Side-chain replacements in a nanobody designed against a PapD-family chaperone

The target was a PapD-family chaperone from Escherichia coli, with the sequence: MTFIKGLPLMLLTISLGCNAAVQPDRTRIVFNANDKATSLRIENQSDKLPYLAYSWIENEKGEKSDALLVALPPIQRLEPKATSQVRVVKQASTTQLPGDRETLFFYNMREIPPAPDKSSDHAILQVAIQSRIKLFWRPAALRKKAGEKVELQLQVSQQGNQLTLKILPRII

The starting nanobody (VHH), numbered sequentially along its chain, had the sequence: QVQLVESGGGLVQPRGSLRLSCAASGFTSSIDIMSWYRQAPGKEREMVSTINRSGSYINYSDSVKGRFTISRDNAKNTVYLHMNSLKPEDTAVYYCNAISPPGNPWGQGTQVTVSS

A model of the two together, with the target as the first chain:
């Protein structure tokens, strides 16, 4: 057997899987402006470990802000395989948001592994997955049945020699 | 480098009071969630109280509700735990925690001992 001489190295394939332990139940959230709140489910997919779920809202600029929408509770413990809810609650200041288009926010949820032992938290690589989901504020004037898509539409009308262009609201 | 430094622990008689402080330094942005945890000998670390930046969300474990009060001073980057009506069961090392992604640093803890 001449493998030492021939240098045929057995290729060891290592699959690096980064699976979130705590996951939201959806990939986008719609907040209808007439509602006081909307909710989503989060689930701890781990069979073995409890996790904390840290939730917060970002404005469209990616800045963390509770000025308009608030995720509650901001922190909660999930036992293995447990499901819980996060509520997104509007603030009074949302009356300043545009009525003719959606406003984009982001809902974030970061899983936090179990509290470390006194001696072991320095020596262990801790991987924490963050889910970041588009959160659409939908004014009452734009509310549609669930699942409806409305693209930007140009409405053109003519009266005599006068042409009028009207840009219709967009829902995504 | 970020640091959390607890202070105000000590020995106190039952039904006494203590005020814990946790000073945060080295953070580049304001800290969103600050919490107190405690660990008694032979037990798991447990949450005691949590406060968000504005103070609009405050939570207490059932074992301390009505006796402990959490507050924070954002100008000083400091969180407080005012402990009243202390019991021997409150004996533990008290830890400060901050949640400021990407990190979740811990302080080194301060000992609280309630004994007759």
């Amino acid at each position: 057997m001449t493998f030492i001489k021939g240098l045929p190295l057995m290729l060891l394939t290592i699959s690096l899987g980064c699976n979130a332990a705590v996951q939201p139940d959806r990939t986008r959230i719609v907040f209808n402006a007439n509602d006081k709140a909307t909710s989503l489910r989060i689930e701890n997919q781990s069979d073995k470990l409890p996790y904390l779920a840290y939730s917060w809202i970002e404005n469209e600029k990616g800045e963390k802000s509770d000025a308009l929408l608030v995720a509650l509770p901001p922190i909660q413990r999930l036992e293995p395989k447990a499901t819980s809810q996060v509520r997104v609650v509007k603030q009074a200041s949302t009356t300043q948001l545009p009525g003719d288009r959606e406003t984009l926010f982001f809902y974030n949820m970061r899983e936090i592994p179990p509290a470390p032992d006194k001696s072991s938290d320095h020596a262990i690589l801790q991987v924490a997955i963050q889910s970041r989901i588009k959160l659409f504020w939908r004014p009452a004037a734009l509310r549609k049945k669930a699942g409806e898509k409305v693209e930007l539409q140009l409405q053109v009308s003519q009266q005599g020699n006068q042409l009028t262009l009207k840009i219709l609201p967009r829902i995504i | 480098q970020v640091q959390l430094v607890e202070s105000g622990g000590g020995l106190v008689q039952p039904r006494g009071s203590l005020r814990l402080s946790c000073a945060a330094s080295g953070f580049t942005s304001s800290i969103d969630i600050m919490s107190w945890y405690r660990q008694a000998p032979g037990k798991e670390r447990e949450m005691v109280s949590t406060i968000n930046r504005s103070g609009s969300y405050i939570n207490y474990s059932d074992s301390v509700k009505g006796r402990f009060t959490i507050s924070r001073d954002n100008a000083k980057n400091t969180v407080y735990l005012h402990m009243n009506s202390l019991k021997p069961e409150d004996t533990a090392v008290y830890y400060c925690n901050a949640i400021s992604p990407p990190g979740n640093p811990w302080g080194q803890g301060t000992q609280v001992t309630v004994s007759s």

All structures and binding outcomes described here were computed rather than measured, and experiments might show otherwise.

The first mutant carried Y57R in CDR2, and its predicted binding was much weaker than that of the starting design, which remained the reference. Binder Y57 had rested against target P73 and P74, whereas the arginine mutant could not be placed reliably on the target. Aromatic rings stack well against prolines, and a flexible, charged side chain was probably a poor substitute.

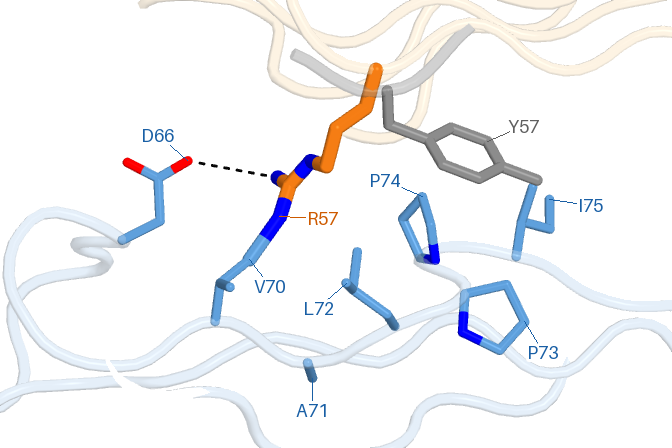
Y57R with target D66 and V70 to I75; in the close-ups, the old side chain is gray, the new one orange and target residues blue. Throughout, dashed lines are the polar contacts of just the one model drawn; the text follows the consensus of the predictions, so the two can differ.

The CDR2 pair T50L/Y57V was expected to give a much weaker binder. In the reference, T50 only grazed target I75 while Y57 covered the two target prolines; the mutant had no convincing binding mode. Valine may have been too short to replace the ring, or leucine too bulky at position 50, but the two effects could not be separated.

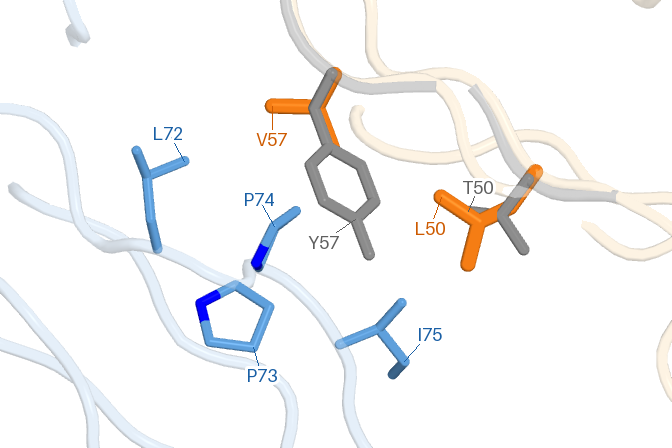
T50L/Y57V, with the mutant laid onto the reference pose, beside target L72, P73, P74 and I75.

With D32G in CDR1, predicted binding was far weaker. Binder D32 had packed against and hydrogen-bonded to target Y54, and formed a salt bridge with target K64. Glycine has no side chain to make these interactions and can also loosen a loop, which may explain why no dependable complex emerged.

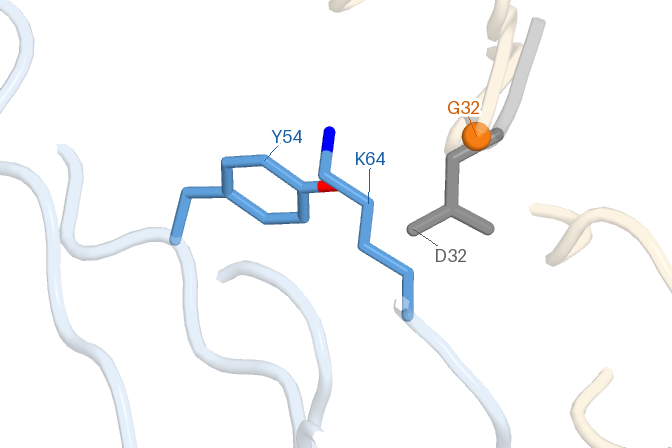
D32G with target Y54 and K64.

The CDR3 replacement S100E strengthened predicted binding, and this mutant became the reference. Neither serine nor glutamate held a consistent contact with the target, so direct interactions at this position did not explain the gain.

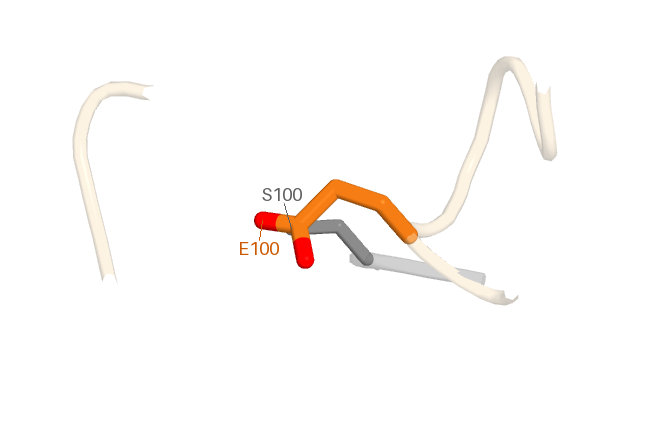
S100E, with no target residue close enough to be drawn.

On this background, D32E/I33F in CDR1 was expected to be a far weaker binder. In the reference, D32 hydrogen-bonded to target Y54 and lay against both Y54 and K64, while I33 nestled among target Y54, P74 and I75. The mutant's position on the target was uncertain. Both replacements kept the general chemistry but added bulk, suggesting a tight fit at one or both sites.

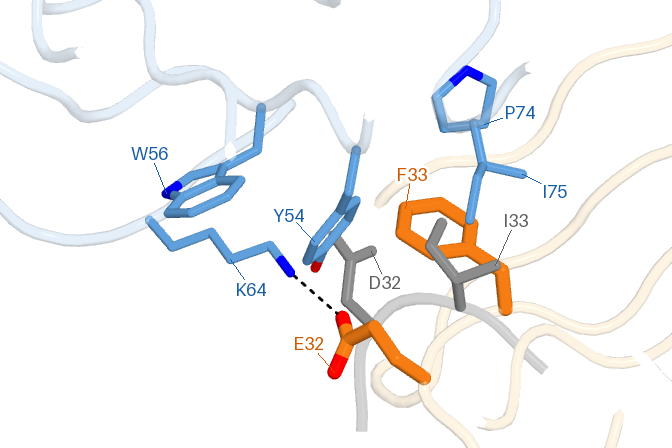
D32E/I33F with target Y54, W56, K64, P74 and I75.

Predicted binding was weaker with P102L in CDR3. Leucine, like proline, only brushed target R110, while the neighbouring binder residue P101 exchanged its packing against R110 for a backbone hydrogen bond. The larger hydrophobic side chain thus found no new surface to cover, and a small rearrangement of the loop may have caused the loss.

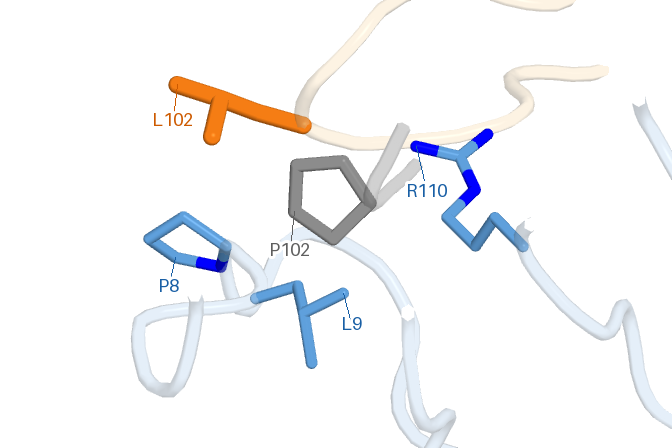
P102L with target P8, L9 and R110.

S54D in CDR2 made predicted binding much weaker. In the reference, binder S54 formed a hydrogen bond with target D66, but no reliable bound arrangement was found for the mutant. A serine hydroxyl can donate a hydrogen bond to a carboxylate, whereas an aspartate would probably have repelled it.

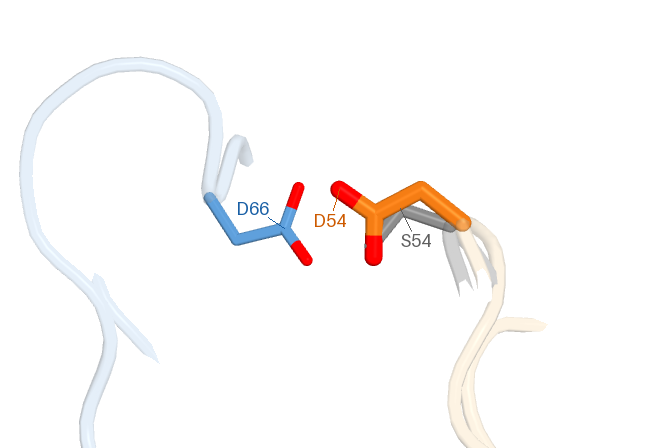
S54D, with the mutant laid onto the reference pose, beside target D66.

The mutant S54Y/S56H was expected to be a weaker binder. Both CDR2 serines had hydrogen-bonded to target D66. In their place, the new tyrosine leaned on D66, and the histidine on D66 and target V70. Packing by two rings apparently did not make up for the hydrogen bonds to this acidic residue, although the share of each replacement was unknown.

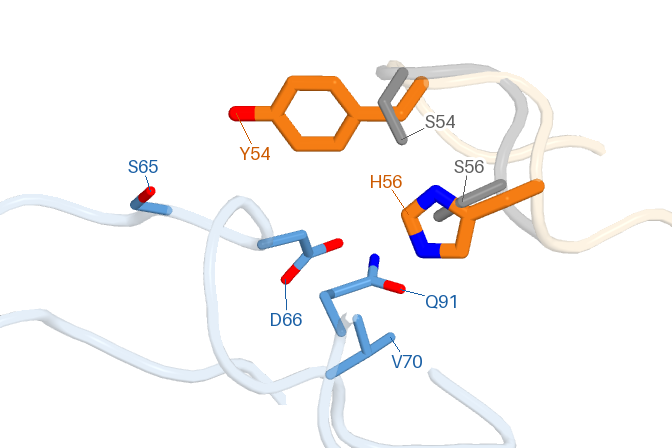
S54Y/S56H with target S65, D66, V70 and Q91.

For I33S in CDR1, predicted binding was far weaker. The isoleucine had fitted against the largely nonpolar patch formed by target Y54, P74 and I75, and with serine the nanobody did not settle into a credible pose. A small polar side chain presumably left this patch poorly covered.

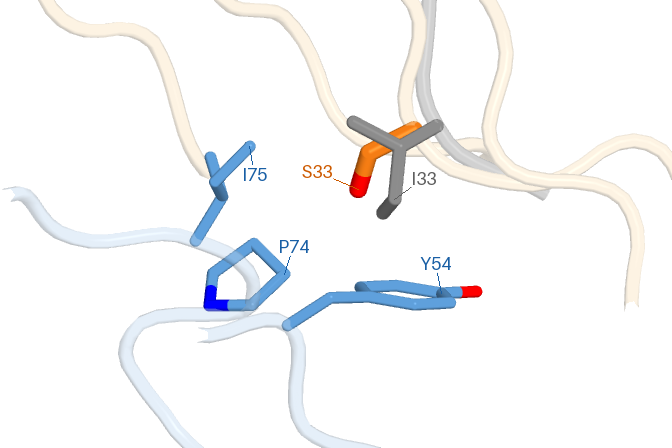
I33S with target Y54, P74 and I75.

R53K/E100S, which combined a CDR2 replacement with a return to the original serine in CDR3, weakened predicted binding. Neither position had a persistent target contact before or after. Elsewhere in the binder, T50 gained packing against target I75 and P102 gained a backbone hydrogen bond to target R110, while P101 lost its packing there. The outcome was consistent with the earlier benefit of E100, but an effect of R53K could not be excluded.

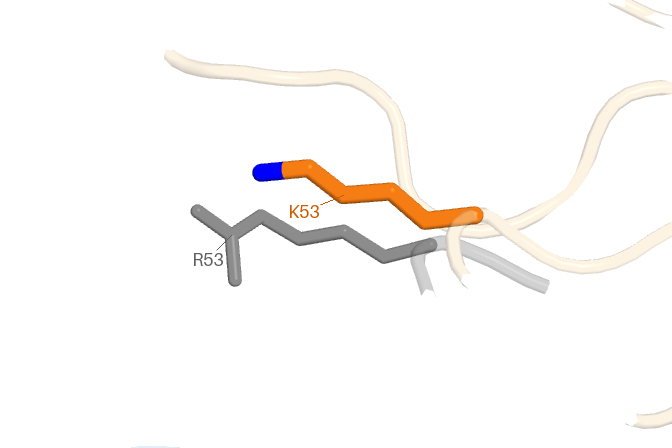
The R53K replacement of R53K/E100S, with no target residue close enough to be drawn.

The CDR3 mutant I99A was expected to be a much weaker binder. Binder I99 had spanned target Y54, I75 and I112, of which alanine reached only Y54. The nanobody shifted, gaining a backbone hydrogen bond from A99 to target R110 and a salt bridge from E100 to target K64. These polar contacts seemingly could not compensate for the lost hydrophobic packing.

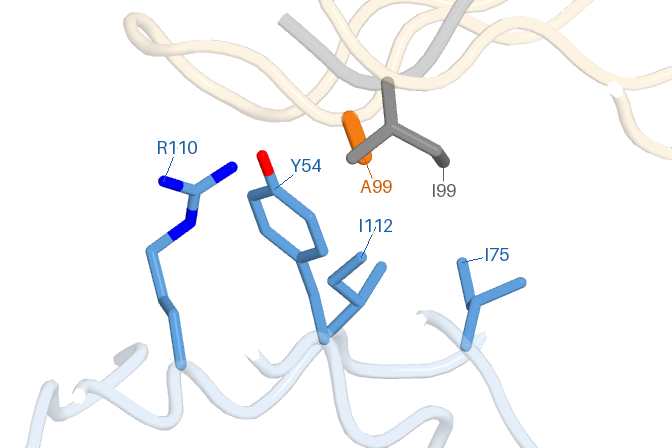
I99A with target Y54, I75, R110 and I112.

Combining replacements in CDR2 and CDR3 as T50V/P101L gave weaker predicted binding. Binder P101 had lain against target Y54 and R110, and T50 had lightly touched target I75; neither new residue kept a stable contact. The pose moved, so that binder E100 packed against and hydrogen-bonded to target Y54 and formed a salt bridge with target K64, while binder D32 lost its hydrogen bond to Y54. Loss of the proline's packing and rigidity was a plausible cause, though P101L was not tested alone.

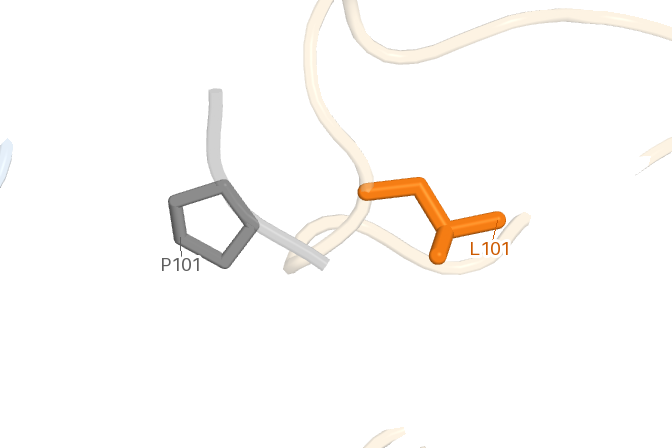
The P101L replacement of T50V/P101L, with the old binder laid onto the new pose and no target residue close enough to be drawn.

With S54E in CDR2, predicted binding was much weaker. The serine's hydrogen bond to target D66 gave way to a close approach of two negative charges. In CDR3, I99 lost its packing against target I75 and P101 its packing against target R110, although P102 gained a backbone hydrogen bond to R110. Together with S54D, this pointed to charge repulsion that a longer side chain did not relieve.

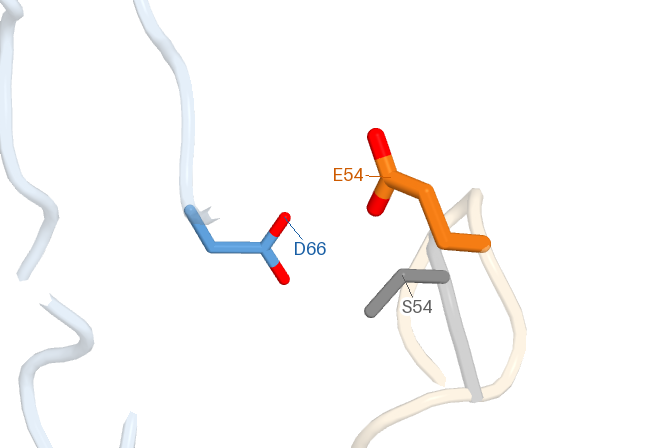
S54E with target D66.

The nearby replacement S56D was expected to yield a far weaker binder. Binder S56 had also hydrogen-bonded to target D66, and the mutant could not be positioned with confidence. As at position 54, the likely reason was the exchange of a hydrogen-bond donor for a like charge.

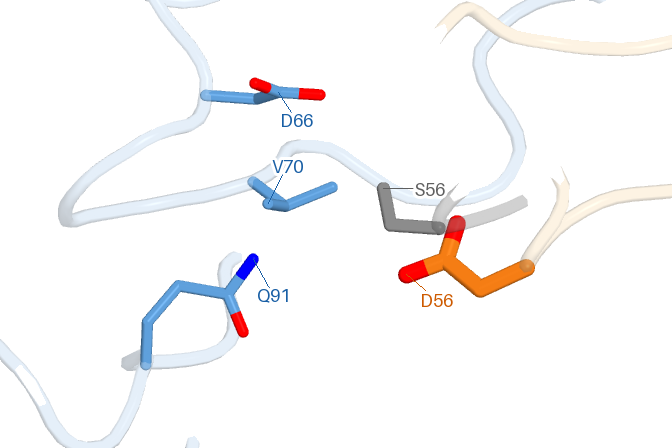
S56D with target D66, V70 and Q91.

P102D/G103T in CDR3 gave stronger predicted binding, and both replacements were carried into the reference. D102 made only glancing contact with target R110, as the proline had, and T103 now grazed R110 where glycine had made no lasting contact. The pose shifted: binder E100 gained a backbone hydrogen bond to R110, and P101 traded its packing against R110 for packing against target W56. Binder R53 also came near the like charge of target K64. A reshaped loop, perhaps helped by negative charge near R110, may have produced the gain, but neither replacement could be credited alone.

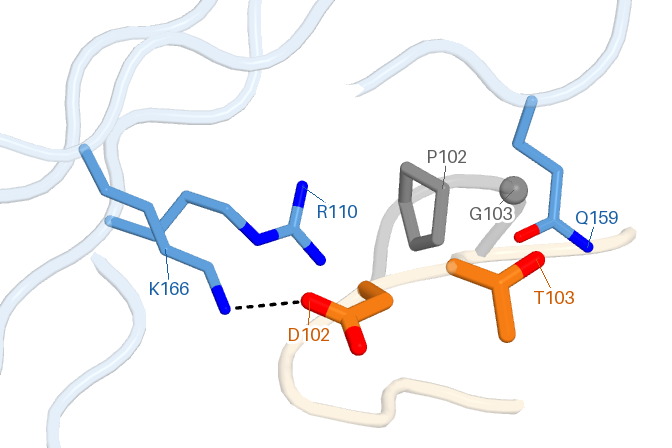
P102D/G103T, with the old binder laid onto the new pose, beside target R110, Q159 and K166.

The best design overall was therefore S100E/P102D/G103T. It was expected to be a much stronger binder than the starting nanobody, and its interface was modelled with moderate confidence.

Its sequence was: QVQLVESGGGLVQPRGSLRLSCAASGFTSSIDIMSWYRQAPGKEREMVSTINRSGSYINYSDSVKGRFTISRDNAKNTVYLHMNSLKPEDTAVYYCNAIEPDTNPWGQGTQVTVSS

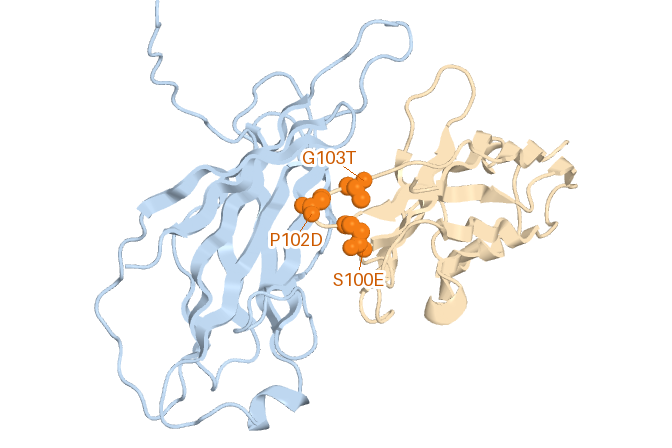
The whole final complex, with the target pale blue, the binder pale orange and the side chains of S100E/P102D/G103T as orange spheres.

Taken together, the predictions favored a binder that covered the target's nonpolar surface around Y54, L72 to I75 and I112. Isoleucines at binder positions 33 and 99 did much of this, and shrinking either sharply weakened predicted binding. The aromatic ring of Y57 lay over target L72, P73 and P74, while the short acidic side chain of D32 engaged target Y54 and K64. In CDR3, the favored combination was glutamate at 100, proline at 101 against target Y54, W56 and K64, and aspartate and threonine at 102 and 103. This loop held target R110 through backbone hydrogen bonds at E100 and P101 and a hydrogen bond from N104.

Small, neutral hydrogen-bond donors were preferred at binder positions 54 and 56, although their bonds to target D66 were not among the final design's contacts. The predictions disfavored acidic residues at either site, a pair of bulky rings there, glycine at 32, joint enlargement of 32 and 33, and mutants lacking the ring at 57. They favored keeping the hydrophobic contacts and D32 intact while adjusting CDR3 positions that had made little side-chain contact with the target.